# Editing a nanobody against a KfrA domain-containing protein

The target is a KfrA N-terminal DNA-binding domain-containing protein from Vibrionaceae.

Target sequence: MASQERTDQLIKLVKKAGSVRKAERIINDFKGVAPTKSSIDRALRGSGTDYSVQCIIDDLTNAIAMTNQD

Starting nanobody, numbered sequentially: QVQLVETGGGLVQAGGSLRLSCAASGRTISGYRMAWFRQAPGTEREFVALIKRGGRTNYADSVKGRFVISRDNDKNMAYLQMNSLKSEDTAIYYCGARLSNPNNPDSPERRRVYWGQGTQVTVSS

Predicted structure:
Amino acid sequence: MASQERTDQLIKLVKKAGSVRKAERIINDFKGVAPTKSSIDRALRGSGTDYSVQCIIDDLTNAIAMTNQD
Amino acid sequence: QVQLVETGGGLVQAGGSLRLSCAASGRTISGYRMAWFRQAPGTEREFVALIKRGGRTNYADSVKGRFVISRDNDKNMAYLQMNSLKSEDTAIYYCGARLSNPNNPDSPERRRVYWGQGTQVTVSS
Repeated sequence: MASQERTDQLIKLVKKAGSVRKAERIINDFKGVAPTKSSIDRALRGSGTDYSVQCIIDDLTNAIAMTNQD
Repeated sequence: QVQLVETGGGLVQAGGSLRLSCAASGRTISGYRMAWFRQAPGTEREFVALIKRGGRTNYADSVKGRFVISRDNDKNMAYLQMNSLKSEDTAIYYCGARLSNPNNPDSPERRRVYWGQGTQVTVSS
């Protein structure tokens, strides 16, 4: 089970991206692969490991930094 | 479409400085936002700095005040000036580019981030 702190951080990032679908899209735009929508959904519910949730957090943080509007 | 090549990496002592260059070809960078990311062994790629087409910059907290990103659209170059280097800055540094377009069409190719091959920076203590 991932920590509540990591889960809360991911929730904020997905809201910033706009949706789980958009989060998947911008990660894919950023690095050419992305976690599945279902993997992100499970992570948002607190499932998965600290490592797997942190990987999504890092990907989404980086993707948001690169894909924000001017 | 756009190819990016990083240069300027190397070995430097802690407290030293290094300047990375990112040469772009295939397209002019004037319509692109440019960024530097880094990746240390066993970690994910980490944001370092971004410069938007209008010149506005953003930095990771860990490098703020030490690193300066810049661009020269006439030379089709982006740069990262790294000062007061620490051992924690050791990583492969990647230059990235993404087309800046407020009305971006629904095209994957126009949303895609293009990456260079990376340049190694090693900071010895």

All structures and binding outcomes here are computed, and none has been measured.

## Leu50→Asn/Arg53→Gly

This mutant is a weaker predicted binder than the starting design, which remains the current lead. The binder's Leu50, in CDR2, packs against target Met66, while Arg53 makes no lasting contact. The mutant has no reliable pose, perhaps because polar asparagine is a poor partner for methionine.

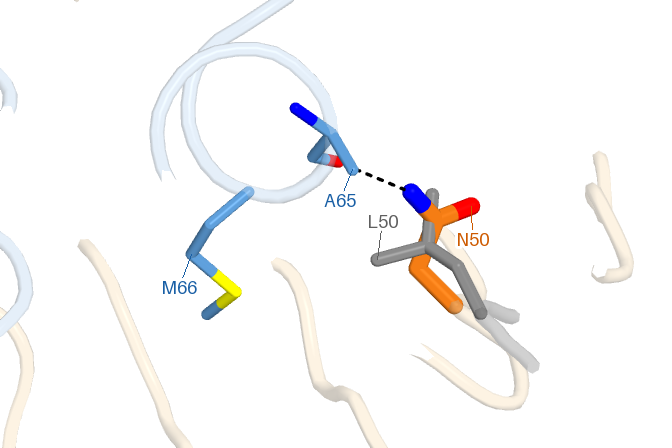
Leu50→Asn near target Ala65 and Met66, with the old side chain gray, the new one orange and target residues blue. Here and below, any dashes link polar atoms that lie close in one sampled model; the text counts only contacts that most of the models share.

## Ala97→Gly/Ser100→Asn

Judged against the current lead, these CDR3 edits improve predicted binding and are carried forward. Position 97 only grazes target Met66 as either residue. Ser100 has no stable partner, whereas the longer Asn100 hydrogen-bonds to target Asp70, a possible source of the gain.

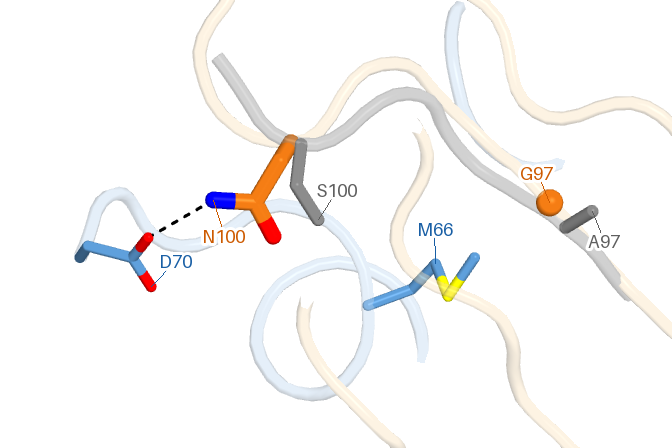
Ala97→Gly/Ser100→Asn with target Met66 and Asp70.

## Arg33→Ser/Ala35→Val

Modelled binding moves sharply downward after these CDR1 edits, and no dependable pose remains. In the current lead, Arg33 lies against target Met66, hydrogen-bonds to the Asn68 backbone and forms a salt bridge with Asp70. Serine lacks that reach and charge, and valine may crowd Met66 where Ala35 fits.

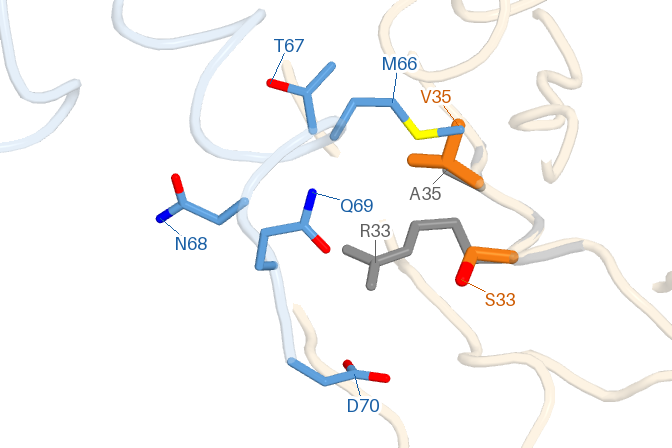
Arg33→Ser/Ala35→Val laid onto the earlier pose, with target Met66 through Asp70.

## Arg98→Gln/Asn101→Asp

For this CDR3 mutant, predicted affinity improves, making it the current lead. Arg98 packs against target Met66 and Thr67 and hydrogen-bonds to the latter's backbone; Gln98 keeps only the Thr67 packing. Asp101 loses the hydrogen bond from Asn101 to target Asp70.

The gain may lie in adjustments elsewhere. Arg33 shifts its hydrogen bond from the target's Asn68 backbone to that of Thr67, while binder Lys52 and Val113 gain packing against target Gln69 and Asp29, respectively.

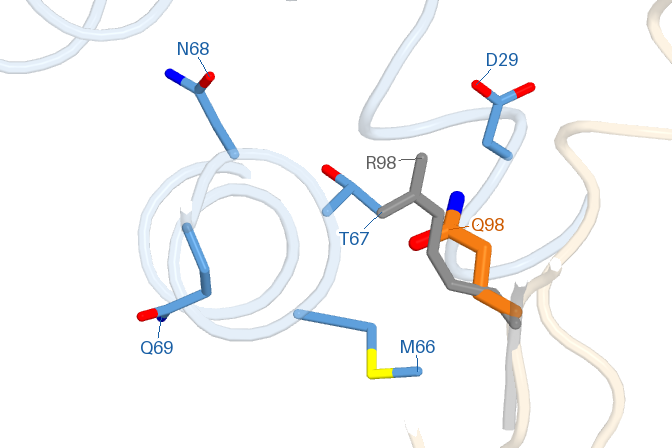
Arg98→Gln with target Asp29 and Met66 through Gln69.

## Arg33→Tyr/Asn100→Lys/Val113→Phe

This mutant is predicted to bind far more weakly than the current lead and cannot be placed with confidence. Val113, in CDR3, nestles against target Asp29, Phe30 and Met66, and its backbone hydrogen-bonds to that of Asp29. Phenylalanine may be too large there. Tyrosine also cannot reproduce Arg33's salt bridge to target Asp70, although Lys100 could in principle replace asparagine as a partner for that acid.

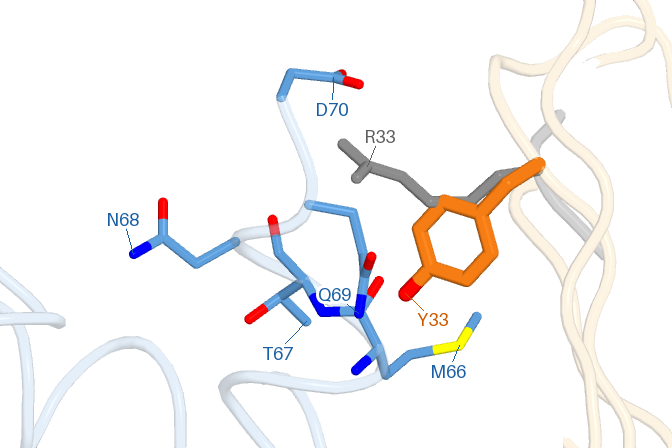
Arg33→Tyr laid onto the earlier pose, with target Met66 through Asp70.

## Arg33→Gly/Ala35→Leu/Leu50→Ser

Against the current lead, these edits greatly diminish computed binding and leave the pose uncertain. All three original residues touch target Met66, and Leu50 also meets Gln69. Glycine and serine strip away packing surface while leucine adds bulk at 35, probably spoiling the fit around the methionine.

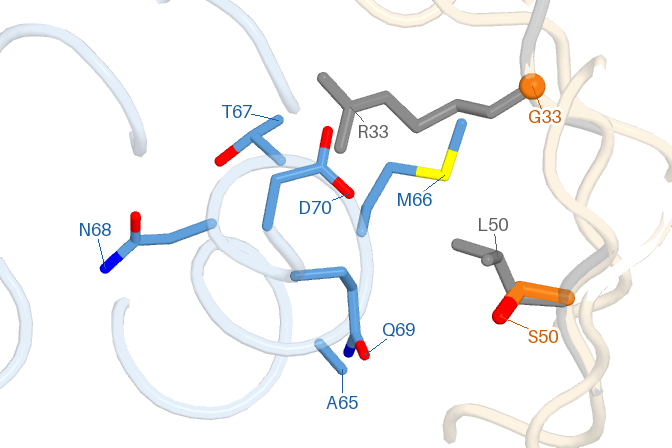
Arg33→Gly/Leu50→Ser laid onto the earlier pose, with target Ala65 through Asp70.

## Asn100→Ser/Asn103→Ser/Arg112→Lys

Per the model, binding moves upward with these CDR3 edits, and the mutant becomes the current lead. Restoring Ser100 removes the hydrogen bond to target Asp70, which is evidently dispensable. Position 103 has no persistent contact before or after, and lysine at 112 merely brushes target Asp29, as arginine does. The contacts do not explain the gain.

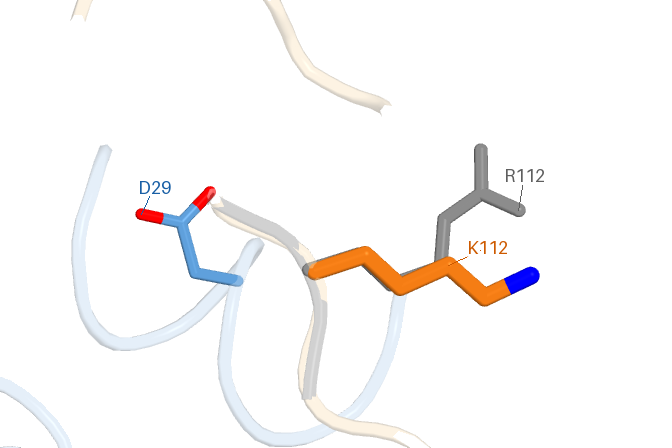
Arg112→Lys beside target Asp29.

## Gly97→Leu/Val113→Lys

Predicted affinity declines steeply for this mutant, which lacks a credible pose. Lysine might pair with target Asp29, but it replaces compact valine with a long, charged chain beside hydrophobic Phe30 and Met66. Leu97 adds bulk where glycine just skims Met66.

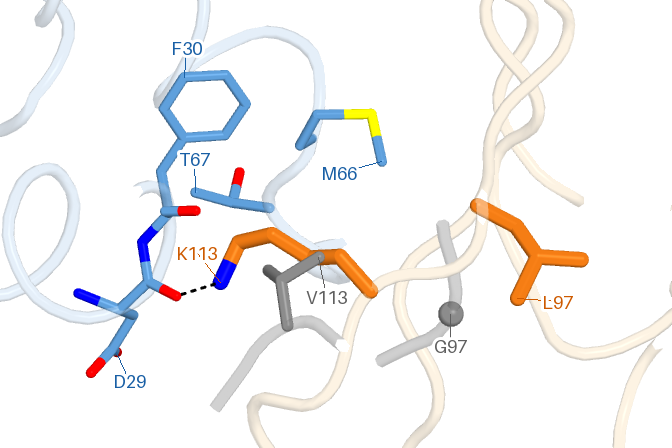
Gly97→Leu/Val113→Lys with target Asp29, Phe30, Met66 and Thr67.

## Ala35→Pro/Leu50→Ile/Val113→Asn

The nanobody with these edits is a much weaker predicted binder than the current lead, with no trustworthy pose. Each edit alters a residue touching target Met66. Proline may distort the strand at 35, isoleucine moves the branch point at 50, and asparagine puts a polar amide where valine meets target Phe30.

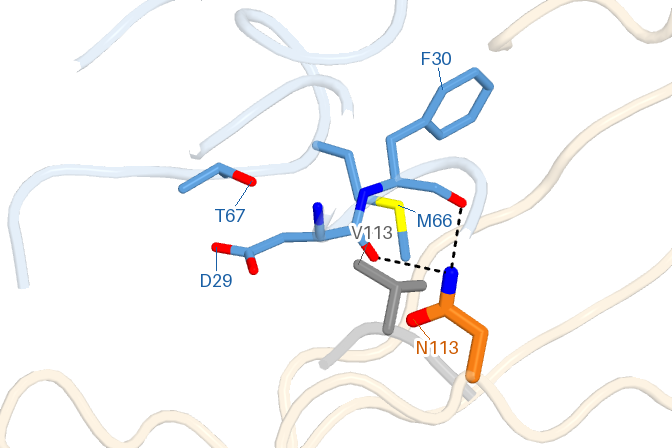
Val113→Asn with target Asp29, Phe30, Met66 and Thr67.

## Arg111→Ile/Val113→Ile

Compared with the current lead, this pair severely reduces modelled binding and leaves the pose unresolved. Arg111, in CDR3, packs against target Arg25 and Asp29, forming a salt bridge with the acid despite the like charge of Arg25. Isoleucine cannot make that bridge, which may explain the loss, though the extra carbon at 113 could also matter.

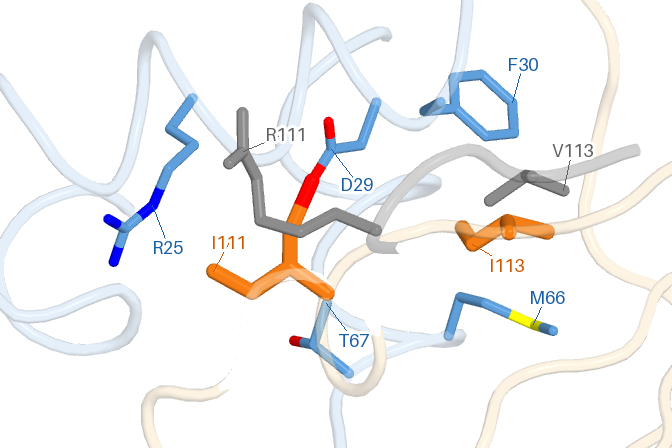
Arg111→Ile/Val113→Ile with target Arg25, Asp29, Phe30, Met66 and Thr67.

## Leu50→Thr/Val113→Leu

Computed binding falls far below that of the current lead, and no convincing pose emerges. Threonine is shorter and more polar than Leu50, so it probably covers target Met66 and Gln69 less well. Leu113 stays hydrophobic but presents a different shape to target Phe30 and Met66.

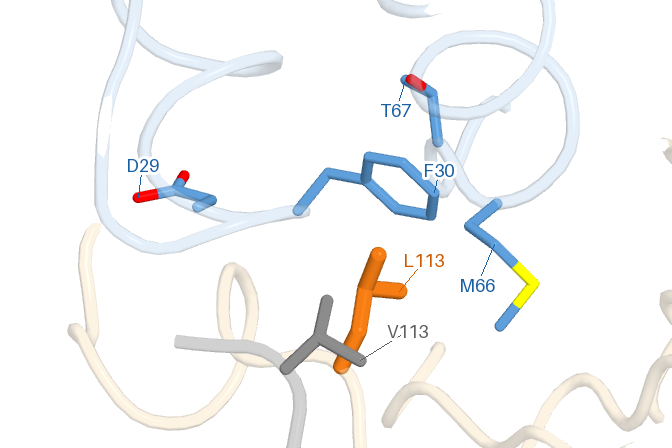
Val113→Leu with target Asp29, Phe30, Met66 and Thr67.

## Gln98→Ile/Arg111→Gln/Val113→Trp

For this mutant, expected affinity declines greatly and the pose is indeterminate. Isoleucine replaces the glutamine resting on target Thr67, and neutral Gln111 forfeits the salt bridge to target Asp29. Tryptophan is probably too large for valine's place beside Phe30 and Met66.

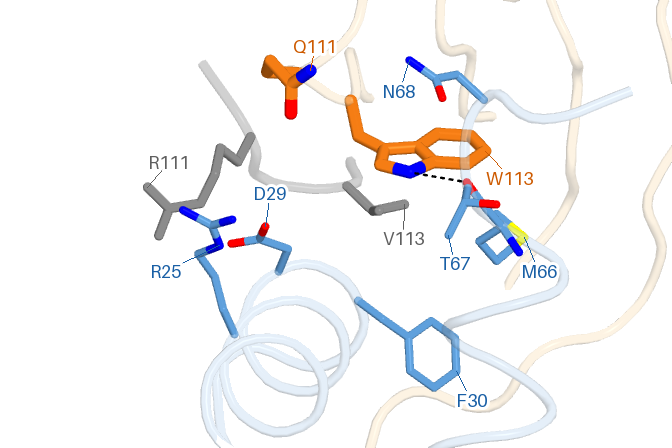
Arg111→Gln/Val113→Trp with target Arg25, Asp29, Phe30 and Met66 through Asn68.

## Arg33→Ser/Gly97→Asp/Arg111→Glu

This combination is a far weaker predicted binder than the current lead and has no secure pose. Arg33 by now packs against target Met66 and Gln69 and hydrogen-bonds to the Thr67 backbone, probably beyond serine's reach. Asp97 brings charge near Met66, while Glu111, though complementary to target Arg25, would repel Asp29.

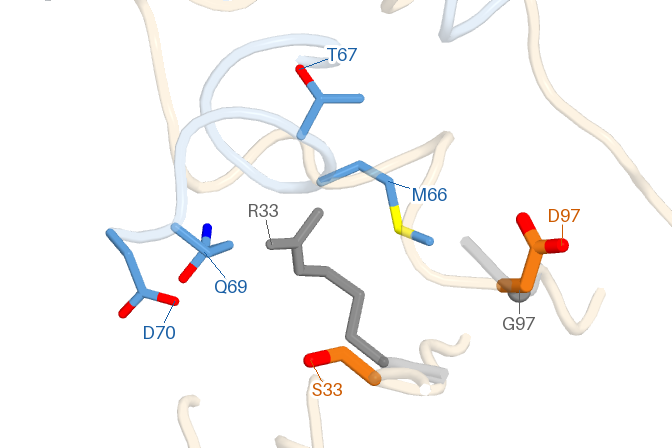
Arg33→Ser/Gly97→Asp laid onto the earlier pose, with target Met66, Thr67, Gln69 and Asp70.

## Gly97→Phe/Val113→Met

Relative to the current lead, these edits markedly weaken predicted binding, and the mutant cannot be reliably positioned. Both enlarge residues bordering target Met66, and flexible methionine replaces valine against target Asp29 and Phe30. Crowding is a plausible cause.

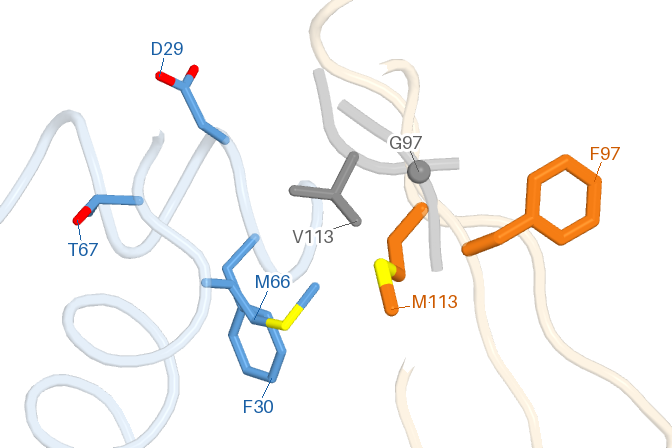
Gly97→Phe/Val113→Met with target Asp29, Phe30, Met66 and Thr67.

## Thr28→Gly/Lys52→Arg/Ser103→Asp

In the model, binding moves downward from the current lead. Lys52, in CDR2, forms a salt bridge with target Asp70; arginine keeps the charge but only packs against that residue. Leu50 also loses its packing on target Met66, while Arg33 gains some on Thr67. Positions 28 (CDR1) and 103 make no sustained contact in either design, so the lost bridge and Met66 packing are the likelier causes.

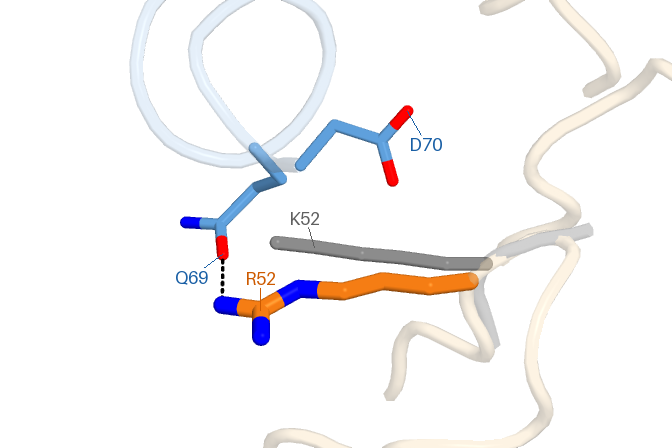
Lys52→Arg with target Gln69 and Asp70.

## Pro105→Phe/Val113→Ile

Predicted affinity drops steeply for this mutant, again without a dependable pose. Pro105, in CDR3, has no regular contact with the target, suggesting that even isoleucine fits poorly in valine's place against target Asp29, Phe30 and Met66. However, losing proline could also reshape the loop.

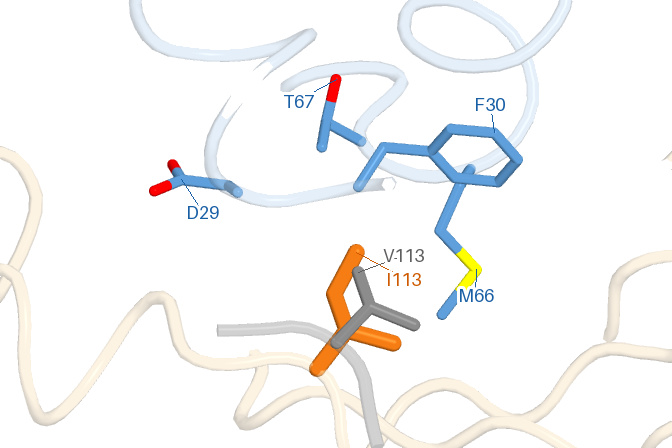
Val113→Ile with target Asp29, Phe30, Met66 and Thr67.

## The final design and the target's preferences

The best design carries Ala97→Gly/Arg98→Gln/Asn101→Asp/Asn103→Ser/Arg112→Lys, all in CDR3. Its interface is confidently modelled, and its predicted binding is far better than that of the starting design.

Final sequence: QVQLVETGGGLVQAGGSLRLSCAASGRTISGYRMAWFRQAPGTEREFVALIKRGGRTNYADSVKGRFVISRDNDKNMAYLQMNSLKSEDTAIYYCGGQLSDPSNPDSPERRKVYWGQGTQVTVSS

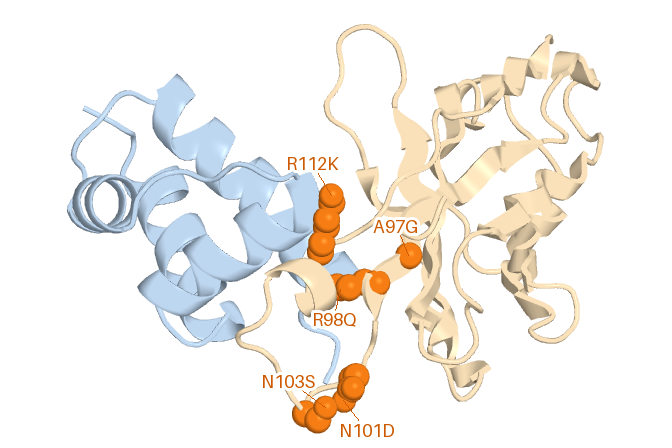
The whole final complex, with the target pale blue, the binder pale orange and side chains that differ from the start as orange spheres.

The predictions favor a close fit around the target's helical Phe30 and Met66. On the binder, this means valine at 113, leucine at 50, small residues at 35 and 97, and arginine at 33, whose long side chain lines Met66 and hydrogen-bonds to the Thr67 backbone. The unedited framework contributes too: Phe37 and Trp115 pack against target Phe30, Phe47 rests on Ala65, and Arg45 makes a backbone hydrogen bond with Asn62.

Around this core, the predictions favor complementary charges, with binder Arg111 meeting target Asp29, Lys52 meeting Asp70, and Asp106 meeting Arg25. Glutamine suffices at 98 beside target Thr67, and hydrogen bonds from 100 or 101 to Asp70 appear unnecessary.

Because edits always come in groups, these preferences are inferences rather than isolated effects. The models nevertheless argue consistently against replacing Val113 or Leu50, even with similar hydrophobic residues, against adding bulk at 35 or 97, and against giving up the arginines at 33 and 111.